Q: A phenylalanine next to a histidine marks one end of the site on this target, a PucR C-terminal helix-turn-helix domain-containing protein from Mycobacteriales.

The target sequence is MLDTLGPLASDTANDARLRETLRVFLQAGSSYTAAAEKLLLHPNSVRYRVNRAIERRARPIGEDRLEVELALLACKHFQQAVLQAG

The starting minibinder, 71 residues long, is NEEEEEEEELARFKKFLKELLELIKKRMAEEPRSFSKNIYRLVEVAEEHLKTSPSLEEQKEFFELFFKIIQ

In silico complex, binder last:
């Protein structure tokens, strides 16, 4: 997870928001509008956060999409136990 | 107390396992690719733990496997 998410695994409020936005976006089939509905955000805000999350991770999501989604799920459920000190 | 903490950890663990299995099975159905032996073993162990009440040590062993896979 730590290598999978890189800096995005940091235990900060901002990275937590980026992780949750990315997680919902990926689960919604990479749809900004579907994620925005679930997160109660404007689609432009989702797009911005998803871009920031990908930049924070420092590499694109490709063949490792499942591993990324699993890491984000673990962060959602276990927070401090799986996060890096920010 | 200790018993309440263990029950809460088990409930959180099982909720995580349910969501984990849903995600993996959805991706297996959507993406026709070869998945590693570690993913299949993770699924097998997760399904067994949902049927039982895994101890804290068994939960820890599961996370060791999990983190090895997703590093």
């Amino acid at each position: 997870m730590l290598d999978t998410l890189g800096p995005l695994a940091s235990d900060t409020a901002n990275d937590a928001r980026l992780r949750e936005t990315l997680r919902v976006f990926l689960q919604a089939g990479s749809s900004y509008t579907a994620a925005a509905e679930k997160l109660l955000l404007h689609p432009n805000s989702v797009r911005y956060r998803v871009n920031r999350a990908i930049e924070r991770r420092a590499r694109p999501i490709g063949e490792d999409r499942l591993e990324v989604e699993l890491a984000l799920l673990a962060c959602k459920h276990f927070q401090q136990a799986v996060l890096q000190a920010g | 107390n200790e018993e309440e903490e263990e029950e809460e950890e088990l409930a959180r663990f099982k909720k995580f396992l349910k969501e984990l299995l849903e995600l993996i099975k959805k991706r297996m159905a959507e993406e026709p690719r070869s998945f590693s032996k570690n993913i299949y073993r993770l699924v097998e162990v997760a399904e067994e733990h949902l049927k039982t009440s895994p101890s804290l040590e068994e939960q820890k062993e599961f996370f060791e496997l999990f983190f090895k896979i997703i590093q």

How is each mutation judged?

A: Against the parent, the best binder so far. Every structure and every effect on binding comes from a computer prediction, not a measurement.

Q: Round one changes the binder's first helix: Arg12 to Lys, Phe16 to Leu, Leu20 to Met and Arg27 to Gln. The originals line a stretch from target Phe78 to Leu66. Would this variant outcompete the parent?

A: No, it would plausibly lose by a wide margin. No reliable binding arrangement emerges, and no single mutation can take the blame.

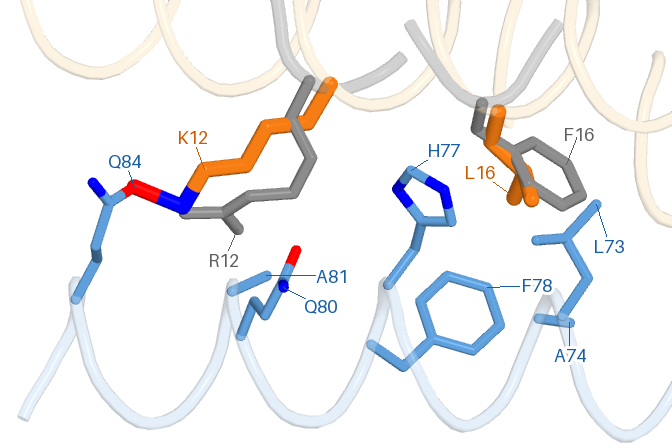
Phe16 to Leu and Arg12 to Lys near target His77 and Phe78, with old side chains gray, new ones orange and target residues blue. Each close-up shows one of several predicted models, with close polar atoms joined by dashes; some don't hold up in repeat predictions, and the text doesn't count them.

Q: Binder Phe16 rests against target Leu73, Ala74, His77 and Phe78. Is Phe16 to Gln alone bad news for binding?

A: Yes, very bad news in the prediction, which cannot place the binder with confidence. This largely hydrophobic patch probably needs a nonpolar partner.

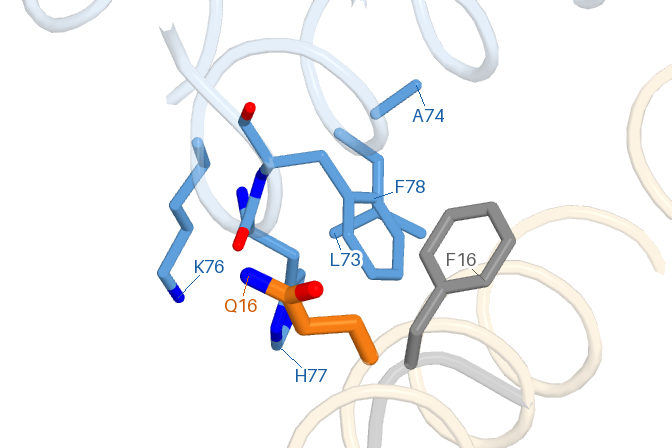
Phe16 to Gln, overlaid on the parent's pose, beside target Leu73, His77 and Phe78.

Q: Binder Arg27 forms a salt bridge with target Glu69, hydrogen-bonds to the Leu26 backbone, touches Leu66 and sits near the like-charged Arg65. Is Arg27 to Tyr worth pursuing?

A: Not for predicted binding, which is about unchanged, so the parent stays. Tyrosine hydrogen-bonds to target Arg65 and Glu69 and still touches Leu66. Those bonds and reduced repulsion may offset the lost salt bridge.

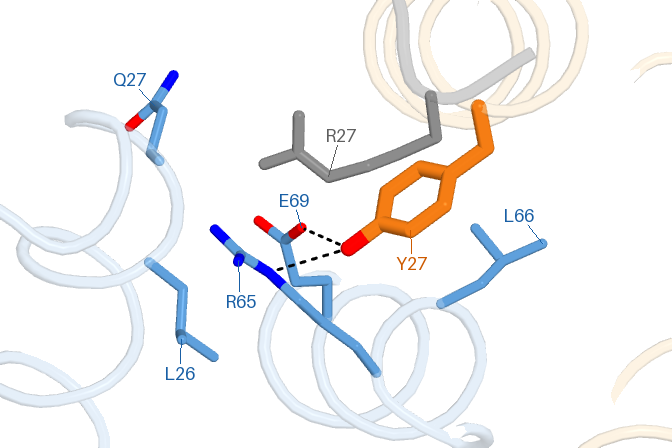
Arg27 to Tyr beside target Arg65, Leu66 and Glu69.

Q: Binder Glu19 pairs with target Lys76, hydrogen-bonds to His77 and touches Leu73. Does Glu19 to Lys make a weaker or stronger partner?

A: Weaker, it appears from the model. Lysine keeps only target Leu73, and binder residues 12, 15 and 16 lose contacts too. A positive charge facing target Lys76 is the likely trouble.

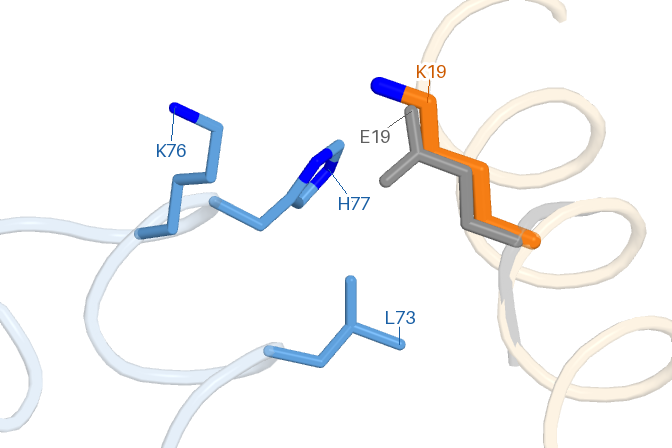
Glu19 to Lys beside target Leu73, Lys76 and His77.

Q: Next come Leu20 to Val, Leu23 to Tyr, Arg27 to Gln and Ile70 to Arg. Both leucines touch target Leu70, while Ile70, in the binder's third helix, meets target Met1, Glu67, Leu70 and Ala71. Does this strengthen binding?

A: No, predicted binding gets far weaker. Tyr23 hydrogen-bonds to target Glu69, but Gln27 loses the salt bridge and Arg70 retains only target Glu67. Lost charge pairing and hydrophobic packing may both contribute.

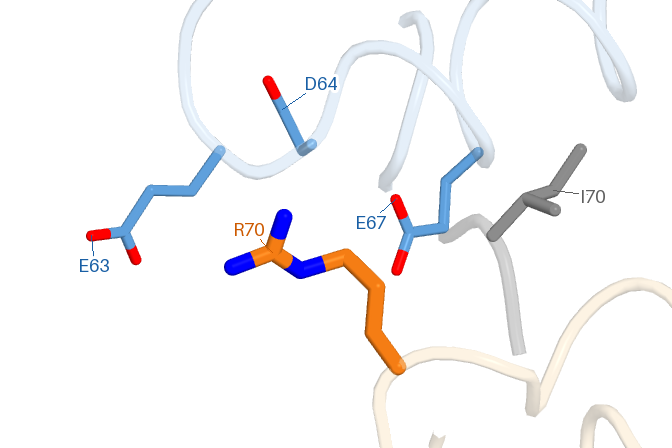
Ile70 to Arg, with the parent overlaid on the new pose, near target Glu63, Asp64 and Glu67.

Q: Back at the salt bridge with target Glu69, would an Arg27 to Asp variant outcompete the parent?

A: No, it is predicted to lose heavily, with no dependable pose. Since tyrosine is tolerated, losing the positive charge seems less important than putting a short, negative side chain near target Glu69.

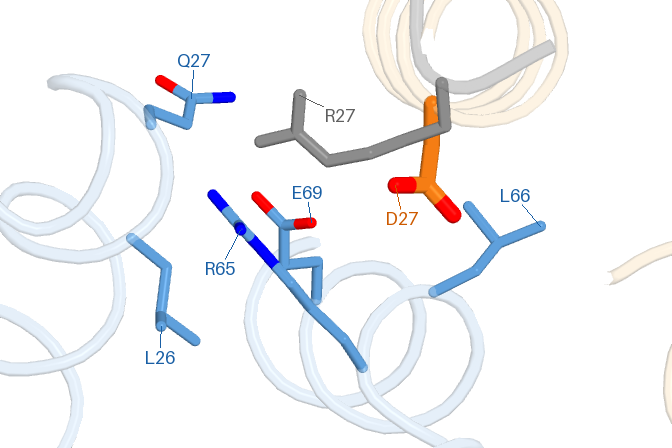
Arg27 to Asp, overlaid on the parent's pose, near target Arg65 and Glu69.

Q: Binder Ile24, in the first helix, touches target Leu70. Is Ile24 to Val bad news?

A: Neither good nor bad for computed binding, so isoleucine stays. Valine only grazes target Leu66 and Leu70, suggesting that the extra carbon contributes little.

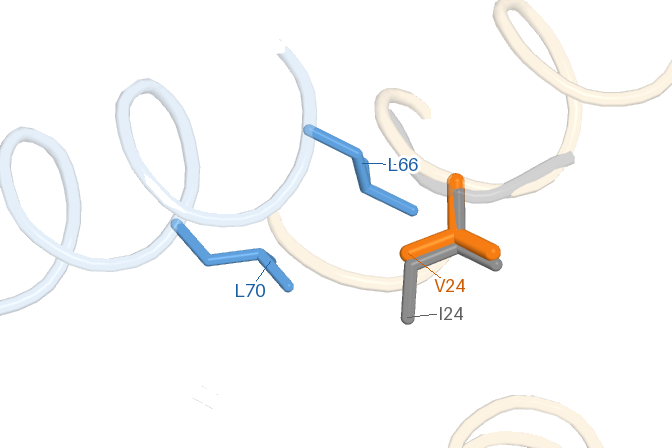
Ile24 to Val beside target Leu66 and Leu70.

Q: Round eight combines Phe13 to Tyr, Lys15 to His, Phe16 to Ile and Glu19 to Pro, all at positions touching target His77 or Phe78, Phe13 only faintly. Is it worth pursuing?

A: No, it is predicted to bind worse. Ile16 lets go of target Leu73 and Ala74, Pro19 loses glutamate's polar bonds, and Tyr13 and His15 make little or no contact. Proline may also distort the helix, though no effect is isolated.

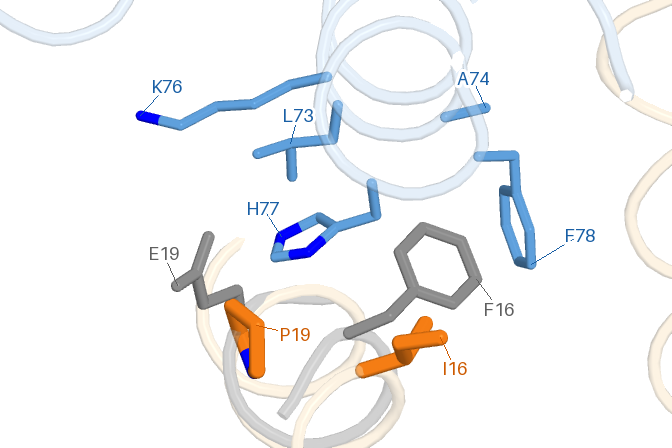
Phe16 to Ile and Glu19 to Pro near target Leu73, Lys76, His77 and Phe78.

Q: Binder Arg12, Phe16 and Phe63 all touch target Phe78, and Leu20 touches target Leu70. Do Arg12 to Gln, Phe16 to Glu, Leu20 to Phe and Phe63 to Leu make a weaker or stronger partner?

A: Far weaker, it appears, and the model settles on no trustworthy pose. A charge at position 16 is a reasonable suspect, given the glutamine result.

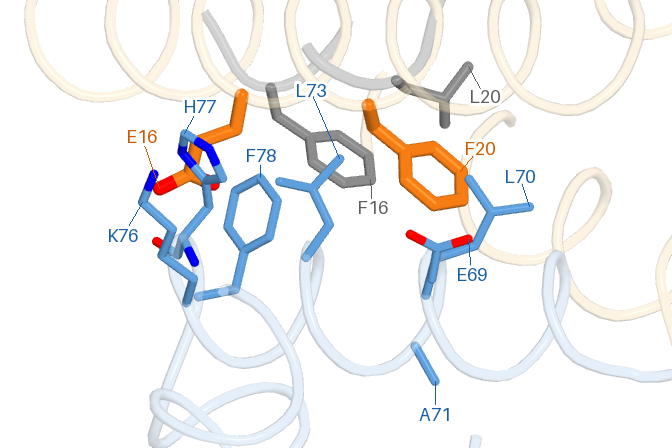
Phe16 to Glu and Leu20 to Phe, overlaid on the parent's pose, near target Leu70, Leu73 and Phe78.

Q: Now Leu23 to Ile, Arg33 to Lys, Glu64 to Lys and Gln71 to Asn. Leu23 touches target Glu69 and Leu70, loop residue Arg33 skims the target, Glu64 has no lasting contact, and terminal Gln71 bonds through its backbone to target Thr4. Does this strengthen binding?

A: Yes, predicted binding strengthens, and this becomes the parent. Ile23 additionally reaches target Gln27 and Leu73, while Asn71 hydrogen-bonds to the backbone of target Met1, Asp3 and Thr4. Neither lysine makes steady contact, so positions 23 and 71 are likelier contributors, though neither is tested alone.

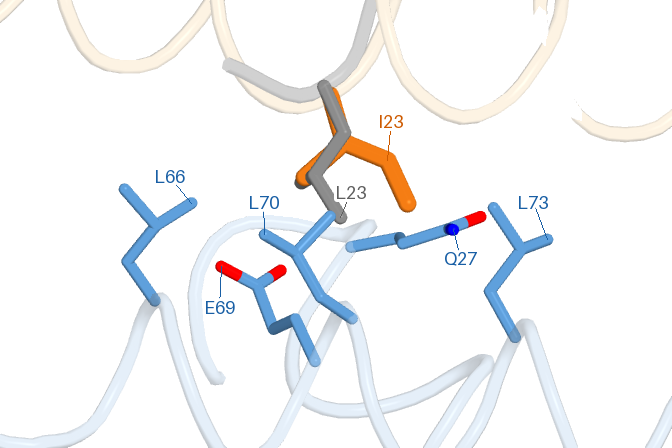
Leu23 to Ile among target Gln27, Glu69, Leu70 and Leu73.

Q: Binder Leu20 leans on target Leu70. Would Leu20 to Phe outcompete the new parent?

A: No, it would plausibly lose. The modelled ring still touches target Leu70, but binder Ile24 shifts from that residue to target Leu66. The added bulk may disturb neighbouring packing.

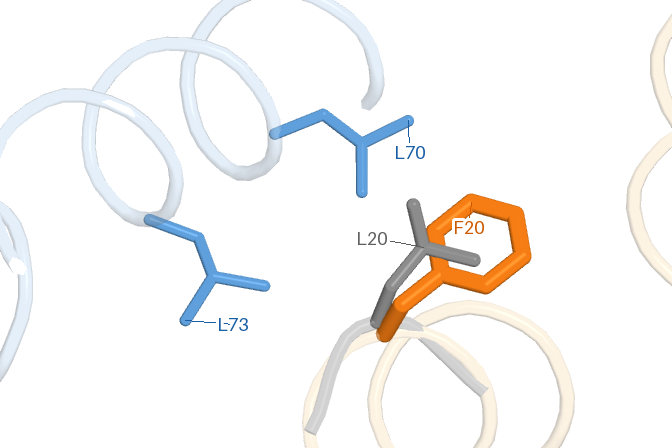
Leu20 to Phe beside target Leu70 and Leu73.

Q: Take Leu20 to Tyr, Ile24 to Thr, Arg27 to Met and Asn71 to Ser. The first two positions touch target Leu70, the third pairs with target Glu69, and the fourth holds the target's N-terminus. Is this bad news?

A: Yes, very bad news for predicted binding. The pose is too uncertain for contacts to explain why.

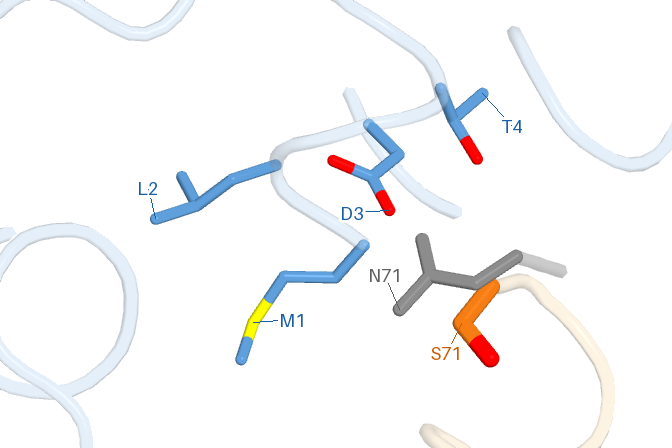
Asn71 to Ser near target Met1, Leu2, Asp3 and Thr4.

Q: Binder Phe66, in the third helix, covers target Leu70 and Ala74. Is Phe66 to Arg worth pursuing?

A: No, it is expected to bind far worse. Arginine instead forms a salt bridge with target Asp3, and binder Ile70 loses target Thr4, Leu70 and Ala71. The charge pair apparently cannot replace the hydrophobic packing.

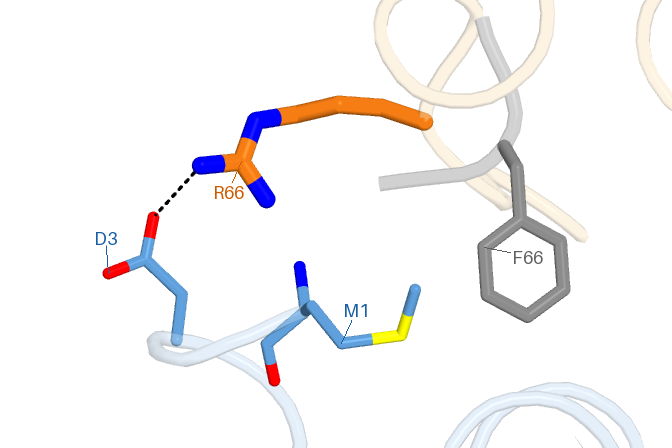
Phe66 to Arg, with the parent overlaid on the new pose, near target Met1 and Asp3.

Q: Next are Ile23 to His, Phe35 to Asn, Phe67 to Ala and Ile69 to Met. The originals touch, respectively, the area around target Leu70, Leu66, Met1 with Leu2, and, faintly, Glu67. Weaker or stronger?

A: Much weaker, the model suggests. His23 keeps only target Glu69, Asn35 loses steady contact, and Ala67 and Met69 merely brush the target. Losing several nonpolar contacts together is the probable cause.

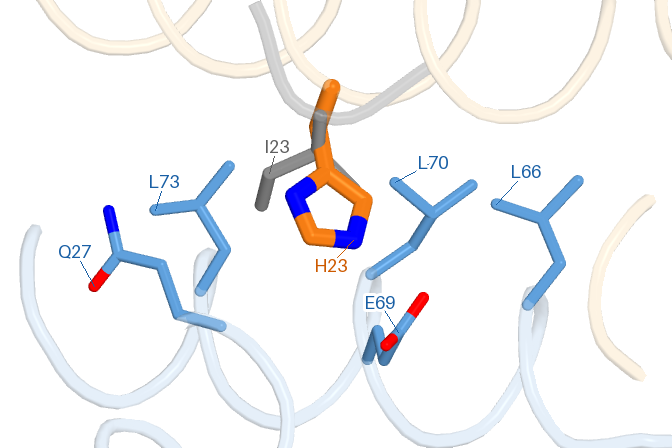
Ile23 to His near target Glu69, Leu70 and Leu73.

Q: Binder Arg12 and Phe16 touch target Phe78, while binder Phe66 and Ile70 touch target Leu70. Do Arg12 to Gln, Phe16 to Leu, Phe66 to His and Ile70 to Arg strengthen binding?

A: No, computed binding gets far weaker, with no convincing placement. Disrupting both hydrophobic patches at once may be responsible.

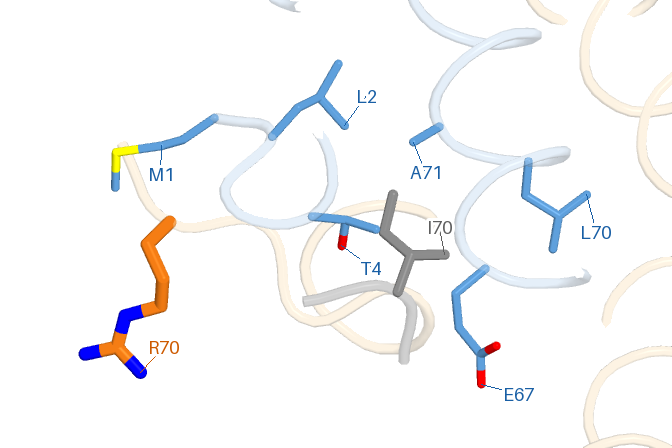
Ile70 to Arg, overlaid on the parent's pose, near target Leu2, Glu67, Leu70 and Ala71.

Q: Binder Ile70 sits against target Leu2, Glu67, Leu70 and Ala71, its backbone bonding to target Thr4. Would Ile70 to Val outcompete the parent?

A: Yes, the prediction is that it would, and it becomes the parent. Valine gives up target Glu67, keeps the nonpolar contacts and bonds backbone to backbone with target Asp3 and Thr4. Binder Asn71 gains a bond to the backbone of target Leu2. The smaller side chain may let the two chain ends fit more closely.

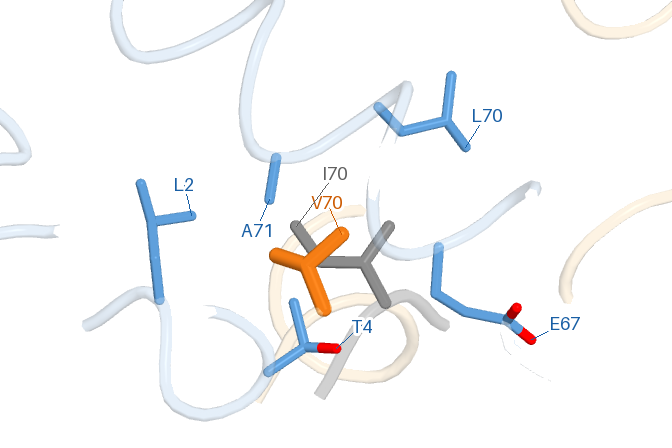
Ile70 to Val among target Leu2, Thr4, Leu70 and Ala71.

Q: Which design is best overall?

A: That one, predicted to bind far better than the start. It carries Leu23 to Ile, Arg33 to Lys, Glu64 to Lys, Ile70 to Val and Gln71 to Asn.

Its sequence is NEEEEEEEELARFKKFLKELLEIIKKRMAEEPKSFSKNIYRLVEVAEEHLKTSPSLEEQKEFFKLFFKIVN

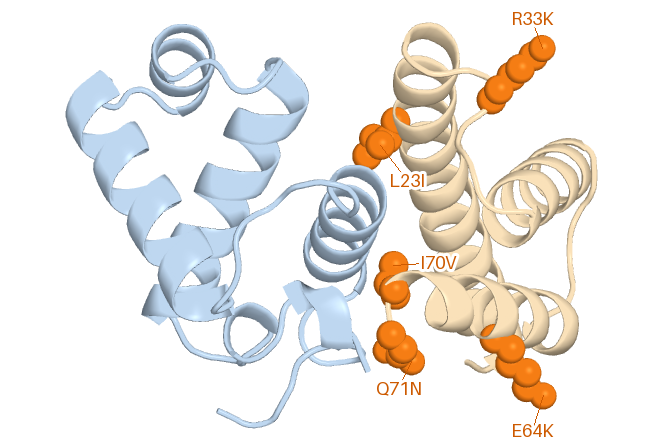
The final complex, with the target pale blue, the binder pale orange and side chains that differ from the start as orange spheres.

Q: What does this target want from a binder?

A: The predictions favor nonpolar cover over target Leu66, Leu70, Leu73, Ala74 and Phe78. In the binder, that means phenylalanines at 16 and 66 and medium aliphatic side chains at 20, 23 and 24, with Phe35, Phe63 and Phe67 adding contacts. Alongside, they favor glutamate at 19 facing target Lys76, and arginine or tyrosine at 27 reaching target Glu69. At the binder's tail, they favor a compact valine at 70, with Asn71 bonding to the target's N-terminal backbone.

They disfavor polar or charged replacements at binder positions 16 and 66, a bulky ring at 20, a positive charge at 19 and a negative one at 27.